The target is the tRNA threonylcarbamoyladenosine biosynthesis protein TsaE, from Actinomycetota.

Target sequence: MILARTKSVDDTRALAAELAELARPGDILVLAGDLGAGKTAFAQGFAHGLDVHEPVTSPTFQLVRAYQGRLPLVHVDVYRLDHLQEVVDLGLAELLDGPGVVLVEWGDLVEAVLPVDFLEVRLEPGASDEERELRLRPVGGRWSARSQAVRSAVDRWAVA

Starting minibinder sequence: NDDEDEERRKAYKRWTKKAFLLFARILLKQIEKKIENGDYDKEKIEELLEFAIDALEQAKRVQ

Backbone model:
Amino acid sequence: MILARTKSVDDTRALAAELAELARPGDILVLAGDLGAGKTAFAQGFAHGLDVHEPVTSPTFQLVRAYQGRLPLVHVDVYRLDHLQEVVDLGLAELLDGPGVVLVEWGDLVEAVLPVDFLEVRLEPGASDEERELRLRPVGGRWSARSQAVRSAVDRWAVA
Amino acid sequence: NDDEDEERRKAYKRWTKKAFLLFARILLKQIEKKIENGDYDKEKIEELLEFAIDALEQAKRVQ
Repeated sequence: MILARTKSVDDTRALAAELAELARPGDILVLAGDLGAGKTAFAQGFAHGLDVHEPVTSPTFQLVRAYQGRLPLVHVDVYRLDHLQEVVDLGLAELLDGPGVVLVEWGDLVEAVLPVDFLEVRLEPGASDEERELRLRPVGGRWSARSQAVRSAVDRWAVA
Repeated sequence: NDDEDEERRKAYKRWTKKAFLLFARILLKQIEKKIENGDYDKEKIEELLEFAIDALEQAKRVQ
């Protein structure tokens, strides 16, 4: 568990861009948090850190969007899906063998339904309107092996 | 190097298409389950169908 705090939308974007430097083919990141918690800002910063120069918008009205940076990026919002087990069962694992990165927006994460390696990024409101608290949780062998790199990437925003 | 770059771009396109097809399959499975369970919320089923159609259209455009 890695704890960070950002003071603005720009800080959240910058933190996400640092994490994007760690991204490898087949990576999955899961964004958790309520509507308005900063998930879109994180997605924008992450995509920018992958050298995506197109506008990055919430996929909520289209469910899934794709972008091209130094790696292909798929950004998906599963808030609208009733049975999250099926997202897992039908195949995020099928994407792991490929060159791209999947960024999944999730309202509530149930760890028991995700049989794949992922980095969980949970965003919550902080003490003020613009402040956000982030909990970064490596799950599975691929991300756990990079836990120190994750800590180092977000050290500027680390909670003491 | 130009050949390697082209092969990489082709691999990226195949992967992107695969992702859209995957999410279309997920959406169709969600609709099927609602029908099996007797959940006849027409607005929700239509929403899922519209998302599935969009994902399939995006997969087609990756060409």

All structures and effects described here are computed by a structural model, so they are likely but have not been verified by measurement.

The first variant changes the binder's Arg25 to Ala, Ile26 to Tyr and Phe51 to Tyr. On the target, Arg25 forms a salt bridge with Glu94, Ile26 rests against Val87 and Leu90, and Phe51 lies on Phe61, Gln62 and Leu63. The variant is predicted to bind far worse than the starting design. It has no reliable pose, so the cause is uncertain, though a lost charge pair and bulkier, more polar side chains could both contribute.

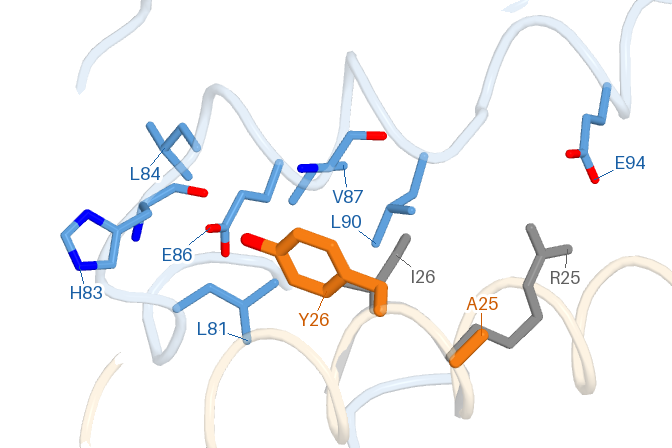
Ile26 to Tyr and Arg25 to Ala are laid onto the earlier pose near target Val87, Leu90 and Glu94, with old side chains gray, new ones orange and target residues blue. Dashes in these pictures mark polar contacts in a single prediction; the discussion ignores those that don't recur across predictions.

Next come Tyr12 to Ala, Ala19 to Gln and Phe20 to Tyr. Tyr12 touches target Gln68, Pro72 and Pro99 and hydrogen bonds to the Arg70 backbone. Ala19 meets target Val74 and Leu95, and Phe20 meets target Val64 and Ala66. The predicted effect is strongly negative, and the binder cannot be placed with confidence. Pushing polar groups against hydrophobic residues may be part of the cost.

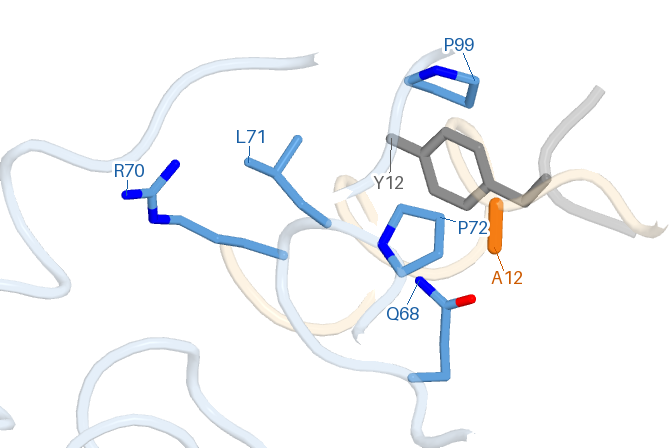
Tyr12 to Ala is laid onto the earlier pose beside target Gln68, Arg70, Pro72 and Pro99.

Another variant combines Tyr12 to Met, Arg25 to Lys and Gln30 to Thr. Tyr12 sits by the target's prolines, Arg25 pairs with target Glu94, and Gln30 touches target Leu81 while hydrogen bonding to the Asp82 backbone. Together they are expected to hurt. Met12 keeps only the proline contacts, Lys25 hardly reaches Glu94, and Thr30 touches target Leu84 instead. The weakened charge pair is one possible cause.

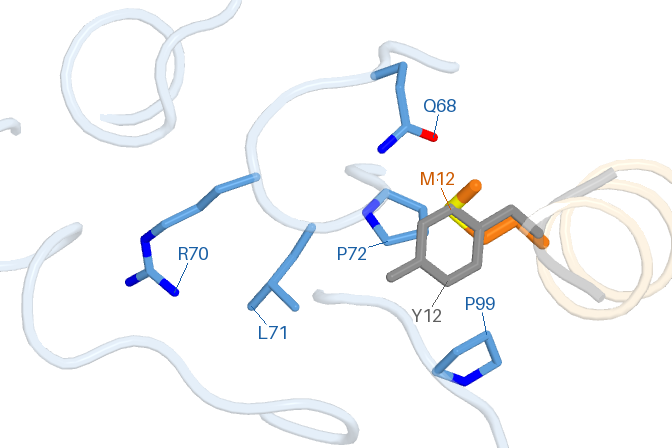
Tyr12 to Met is shown with target Gln68, Arg70, Pro72 and Pro99.

Gln30 to Trp, on its own, replaces the binder residue that meets target Leu81 and Asp82. This variant is predicted to bind worse. The ring lies against target Arg80, Leu81 and Leu84, but Asp82 loses both that hydrogen bond and its salt bridge with binder Lys34. A large aromatic group probably fits awkwardly beside this loop.

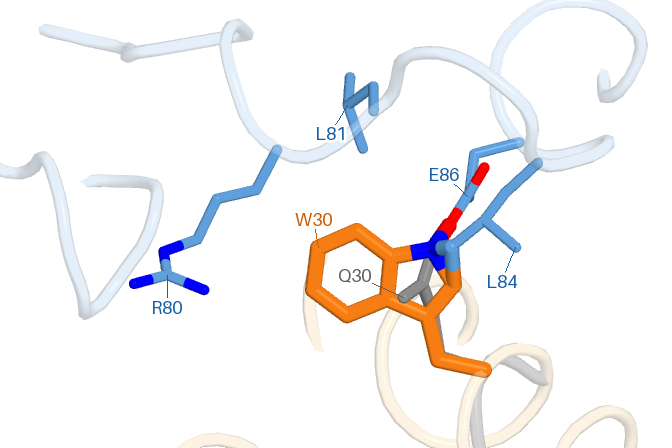
Gln30 to Trp appears near target Arg80, Leu81 and Leu84, with the old binder laid onto the new pose.

Ala19 to Tyr, Leu22 to Lys and Leu48 to Met are tried together. Ala19 contacts target Val74 and Leu95, Leu22 covers target Gly91 and Leu95, and Leu48 grazes target Leu81. The set is predicted to be highly deleterious. The binder shifts, Lys22 pairs with target Glu94, and Met48 makes no lasting contact. Tyr19 still touches Leu95, but binder Trp15 loses its hydrogen bond to that residue's backbone, perhaps because the added bulk displaces the helix.

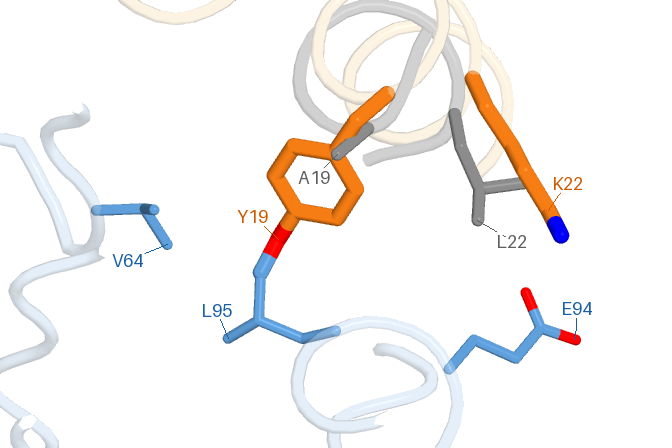
Ala19 to Tyr and Leu22 to Lys appear near target Val64, Glu94 and Leu95, with the old binder laid onto the new pose.

The next substitutions are Ala11 to Arg, Leu22 to Val and Glu47 to Gln. Ala11 grazes target Pro99, Leu22 covers target Gly91 and Leu95, and Glu47 forms a salt bridge with target Arg80. The variant is predicted to bind better. Val22 rests on target Gly91 and Glu94, while Arg11 and Gln47 only brush Pro99 and Arg80. These contacts do not explain the gain. All three substitutions are carried forward in the best design so far.

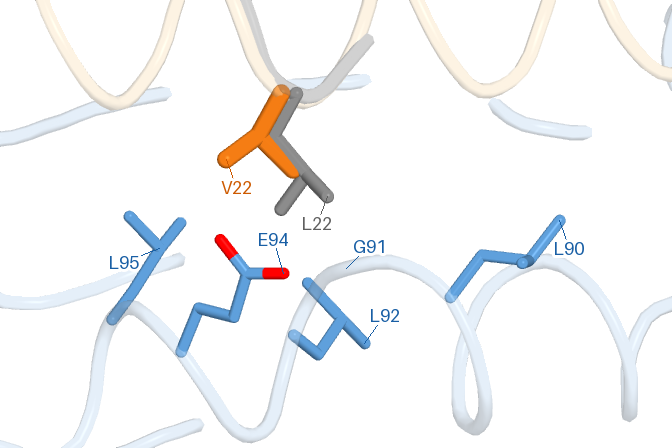
Leu22 to Val is shown with target Gly91, Glu94 and Leu95.

Ala19 to Gly removes the binder methyl group that touches target Leu95. Against the best design so far, the predicted effect is strongly negative. No dependable pose emerges. Glycine probably gives up a snug hydrophobic contact, and its flexibility also tends to destabilize helices.

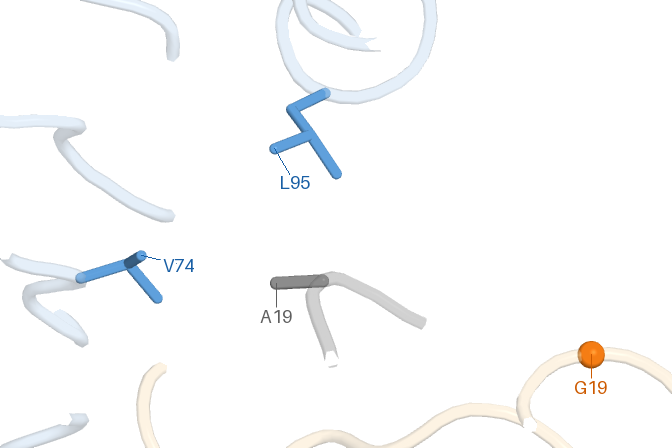
Ala19 to Gly is laid onto the earlier pose beside target Val74 and Leu95.

Trp15 to Val comes with Phe23 to Ile and Gln30 to Arg. Trp15 nestles among target Pro72, Val74, Leu95, Gly98, Pro99, Gly100 and Val102. Phe23 touches target Val76, and Gln30 meets target Leu81 and Asp82. This combination is expected to hurt badly, and it leaves the binder's position uncertain. Valine could hardly fill the tryptophan's space, which is plausibly part of the reason.

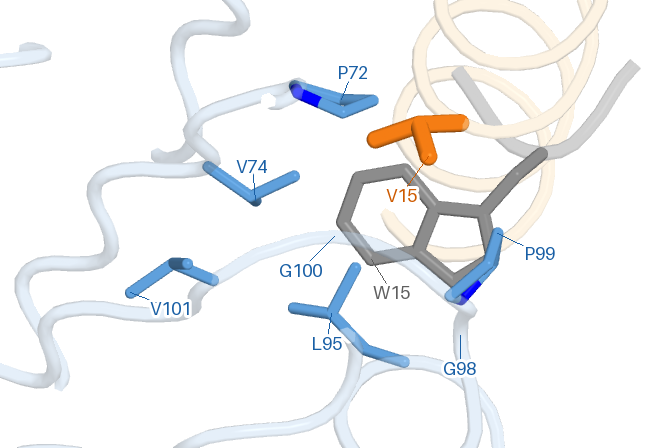
Trp15 to Val is shown among target Pro72, Val74, Leu95 and Pro99.

A different trio is Trp15 to Ile, Ala19 to Tyr and Lys33 to Asn. Trp15 and Ala19 both contact target Leu95, while Lys33 pairs with target Glu86. Binding is predicted to be much worse, again without a trustworthy pose. Losing the indole ring, crowding position 19 and removing a charge could each play a part.

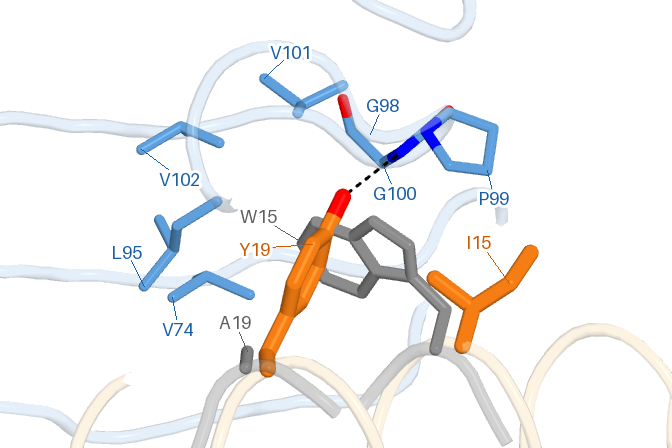
Trp15 to Ile and Ala19 to Tyr are shown with target Val74, Leu95, Pro99 and Val102.

On the binder's second helix, Phe51 to Ile replaces a ring lying against target Gln62, Leu63 and Arg80. The substitution is predicted to be deleterious. Ile51 keeps only Leu63, and binder Tyr12 and Lys44 lose their hydrogen bonds to the target backbone. The shorter, branched side chain seems unable to span the surface that a flat ring covers.

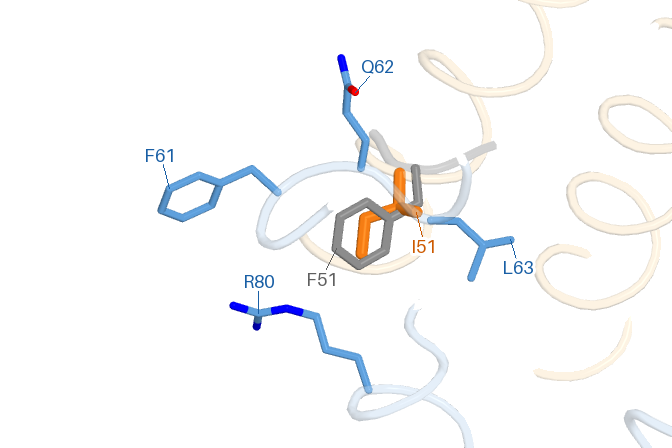
Phe51 to Ile is shown with target Phe61, Gln62, Leu63 and Arg80.

Phe51 to Gly alters the same site, alongside Lys18 to Leu and Gln58 to Phe. Lys18 and Gln58 hydrogen bond to the target backbone at Glu94 and Val64, respectively. This variant is predicted to bind far worse. Leu18 lies against target Glu94 and Leu95, but Gly51 and Phe58 make only glancing contact, and binder Arg25 loses its salt bridge. The missing ring and polar contacts probably outweigh the new packing.

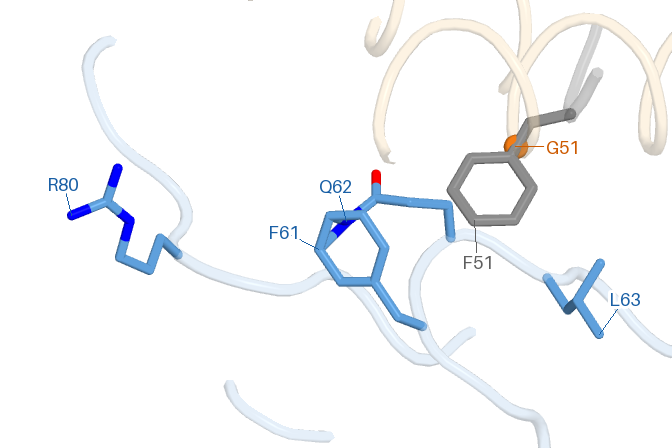
Phe51 to Gly is shown beside target Phe61, Gln62, Leu63 and Arg80.

Tyr12 to Asp swaps out the binder ring that touches target Pro72 and Pro99 and hydrogen bonds to the Arg70 backbone. The predicted effect is positive. Asp12 hydrogen bonds to target Gln68 and sits against both it and Pro72. A short carboxylate appears to suit the glutamine's amide, making a large ring unnecessary here. Asp12 joins the best design so far.

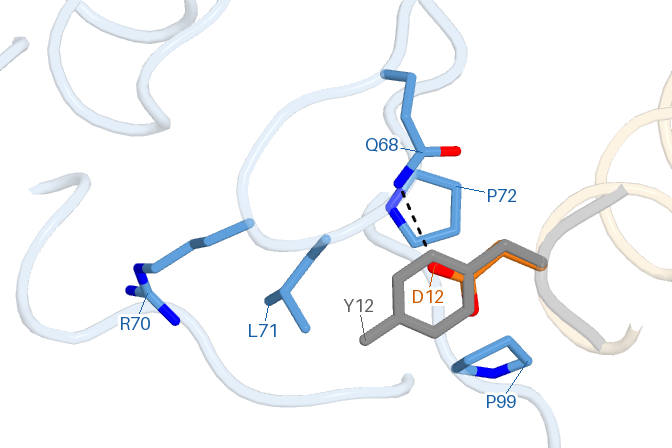
Tyr12 to Asp is shown with target Gln68, Arg70, Pro72 and Pro99.

Ala19 to Leu enlarges the binder side chain facing target Leu95. It is expected to hurt a great deal. Leu19 reaches target Val74 too, but binder Trp15 loses its packing and hydrogen bond with Leu95, and binder Lys18 loses its bond to the target's Glu94 backbone. The leucine likely acts as a wedge, gaining a contact at its neighbors' expense.

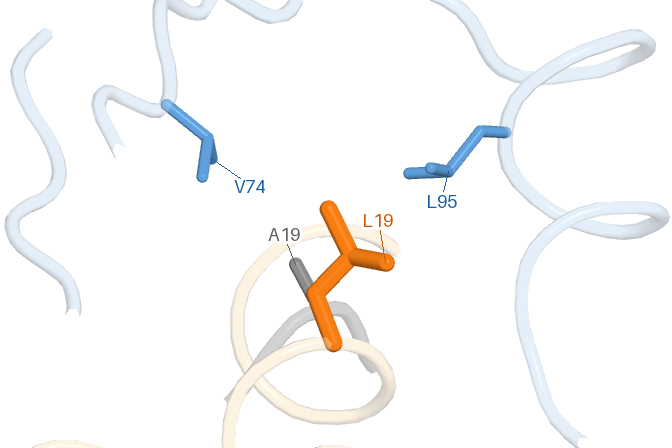
Ala19 to Leu is shown with target Val74 and Leu95.

Gln30 to Phe replaces a binder residue that now touches target Asp82 and His83 and hydrogen bonds to the Asp82 backbone. The change is predicted to be strongly deleterious. Phe30 only skims target Leu81, the pose moves, and binder Ile26, Lys29 and Lys33 lose contacts with target Val87, Leu90 and Glu86. As with tryptophan, a rigid ring seems hard to accommodate.

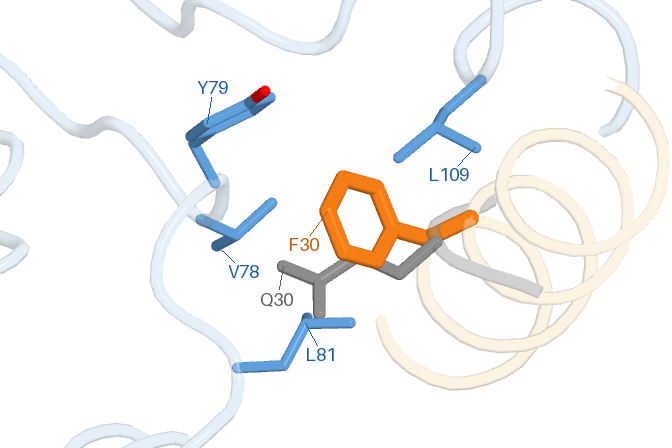
Gln30 to Phe appears near target Val78, Tyr79 and Leu81, with the old binder laid onto the new pose.

Gln30 to Ile is combined with Asn1 to His and Lys33 to Arg. Gln30 meets target Asp82 and His83, Asn1 has no stable partner, and Lys33 pairs with target Glu86. The result is predicted to be about neutral, and the substitutions are not kept. Ile30 leans on target Leu81 and Leu84, Arg33 grazes target Glu86 and Val87, and His1 stays free. New hydrophobic packing may offset the lost polar contacts.

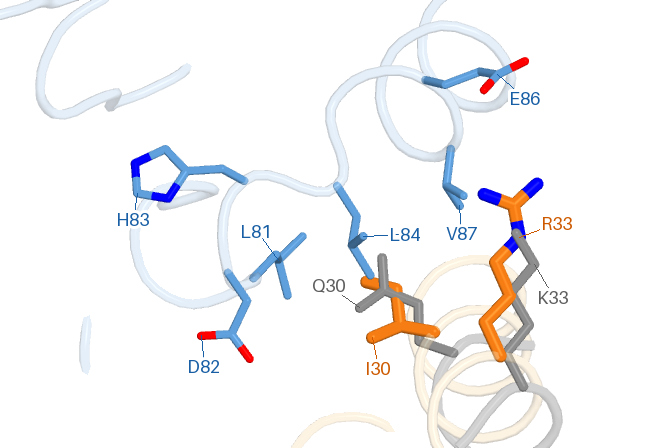
Gln30 to Ile and Lys33 to Arg are shown with target Leu81, Asp82, Leu84 and Glu86.

Ala19 to Ile puts a branched side chain where the binder's methyl group meets target Leu95. This variant is predicted to bind worse. Like leucine, Ile19 adds target Val74 while costing binder Trp15 and Lys18 their hydrogen bonds to the target backbone. The repeated pattern suggests there is little spare room here.

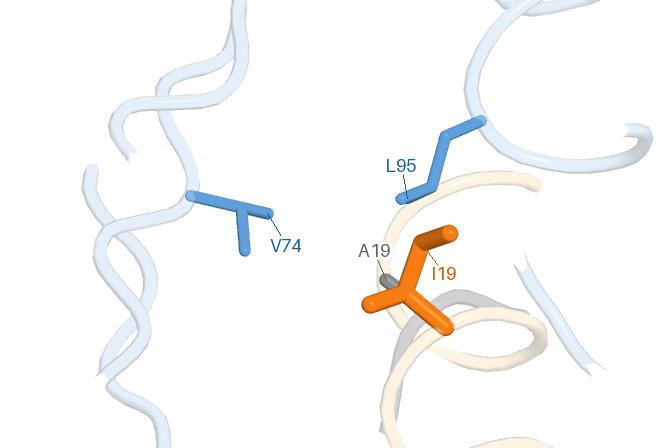
Ala19 to Ile is shown beside target Val74 and Leu95.

Ala19 to Val arrives with Arg25 to Asn and Gln30 to Tyr. On the target, Ala19 touches Leu95, Arg25 engages Glu94 and the Leu90 backbone, and Gln30 meets Asp82 and His83. The predicted effect is negative. Tyr30 hydrogen bonds to Asp82 and packs broadly around it, but Asn25 has no steady partner. Val19 adds target Val74, and the same Trp15 and Lys18 bonds disappear, so crowding may again contribute.

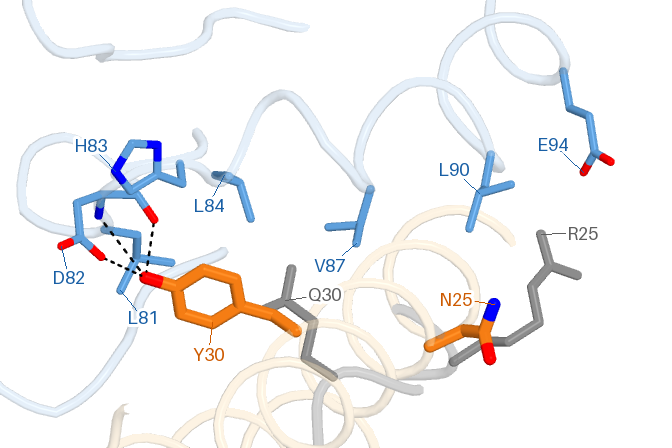
Gln30 to Tyr and Arg25 to Asn are shown with target Leu81, Asp82, Leu90 and Glu94.

Val22 to Asn, Arg25 to Tyr and Lys44 to His make up another variant. Val22 rests on target Gly91 and Glu94, Arg25 engages target Leu90 and Glu94, and Lys44 hydrogen bonds to the target's Arg80 backbone. The set is expected to hurt severely. His44 bonds to target His83, but Asn22 scarcely reaches Glu94 and Tyr25 finds no stable contact. The binder shifts and its Trp15 leaves target Pro72 and Val74, possibly because the hold around Glu94 has loosened.

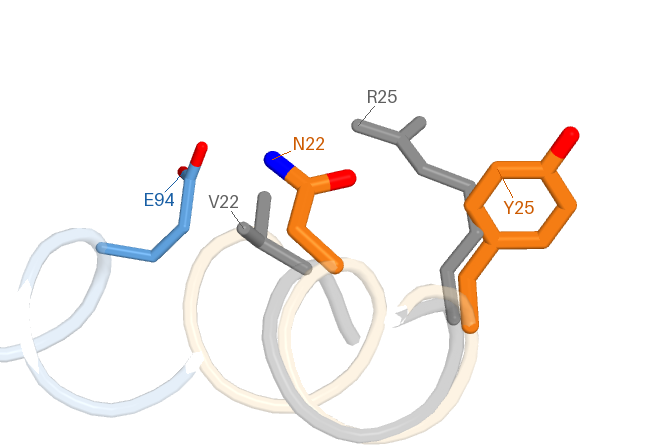
Val22 to Asn and Arg25 to Tyr appear near target Glu94, with the old binder laid onto the new pose.

The best design overall carries Ala11 to Arg, Tyr12 to Asp, Leu22 to Val and Glu47 to Gln. It is predicted to bind better than the starting design, and its interface is modelled with confidence.

Final sequence: NDDEDEERRKRDKRWTKKAFLVFARILLKQIEKKIENGDYDKEKIEQLLEFAIDALEQAKRVQ

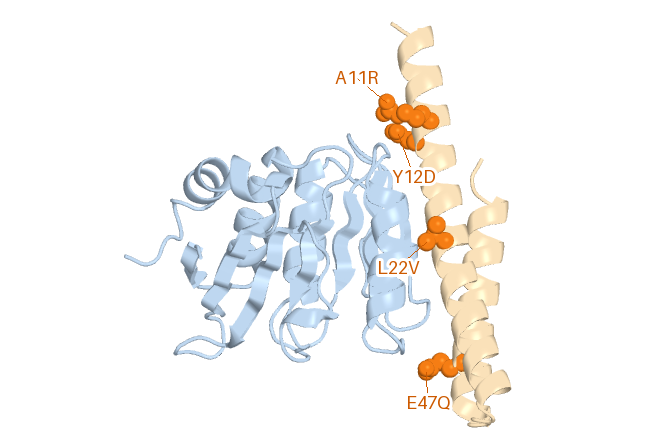
The final complex is shown with the target pale blue, the binder pale orange and the side chains that differ from the start as orange spheres.

Against TsaE, the predictions favor a helix with closely fitted hydrophobic side chains. Binder Trp15 sits among target Pro72, Val74, Leu95 and Pro99 and bonds to the Leu95 backbone, although it is only ever replaced alongside other residues. One turn away, position 19 favors alanine, since glycine and every larger residue tried are predicted to do worse, alone or in combination. Binder Phe20, Phe23 and Ile26 extend this nonpolar face, and position 51 favors phenylalanine against target Gln62 and Leu63.

Around that core, the predictions favor polar partners: binder Asp12 for target Gln68, Gln30 for the target's Asp82 backbone and, on evidence from combined substitutions, Arg25 for target Glu94. Binder Arg11, Val22 and Gln47 are supported only as a group, and isoleucine at position 30 may be tolerated. The changes to avoid are aromatic rings at binder position 30, smaller side chains at 15 or 51, and added bulk that gains a contact while breaking its neighbors' hydrogen bonds to the target backbone.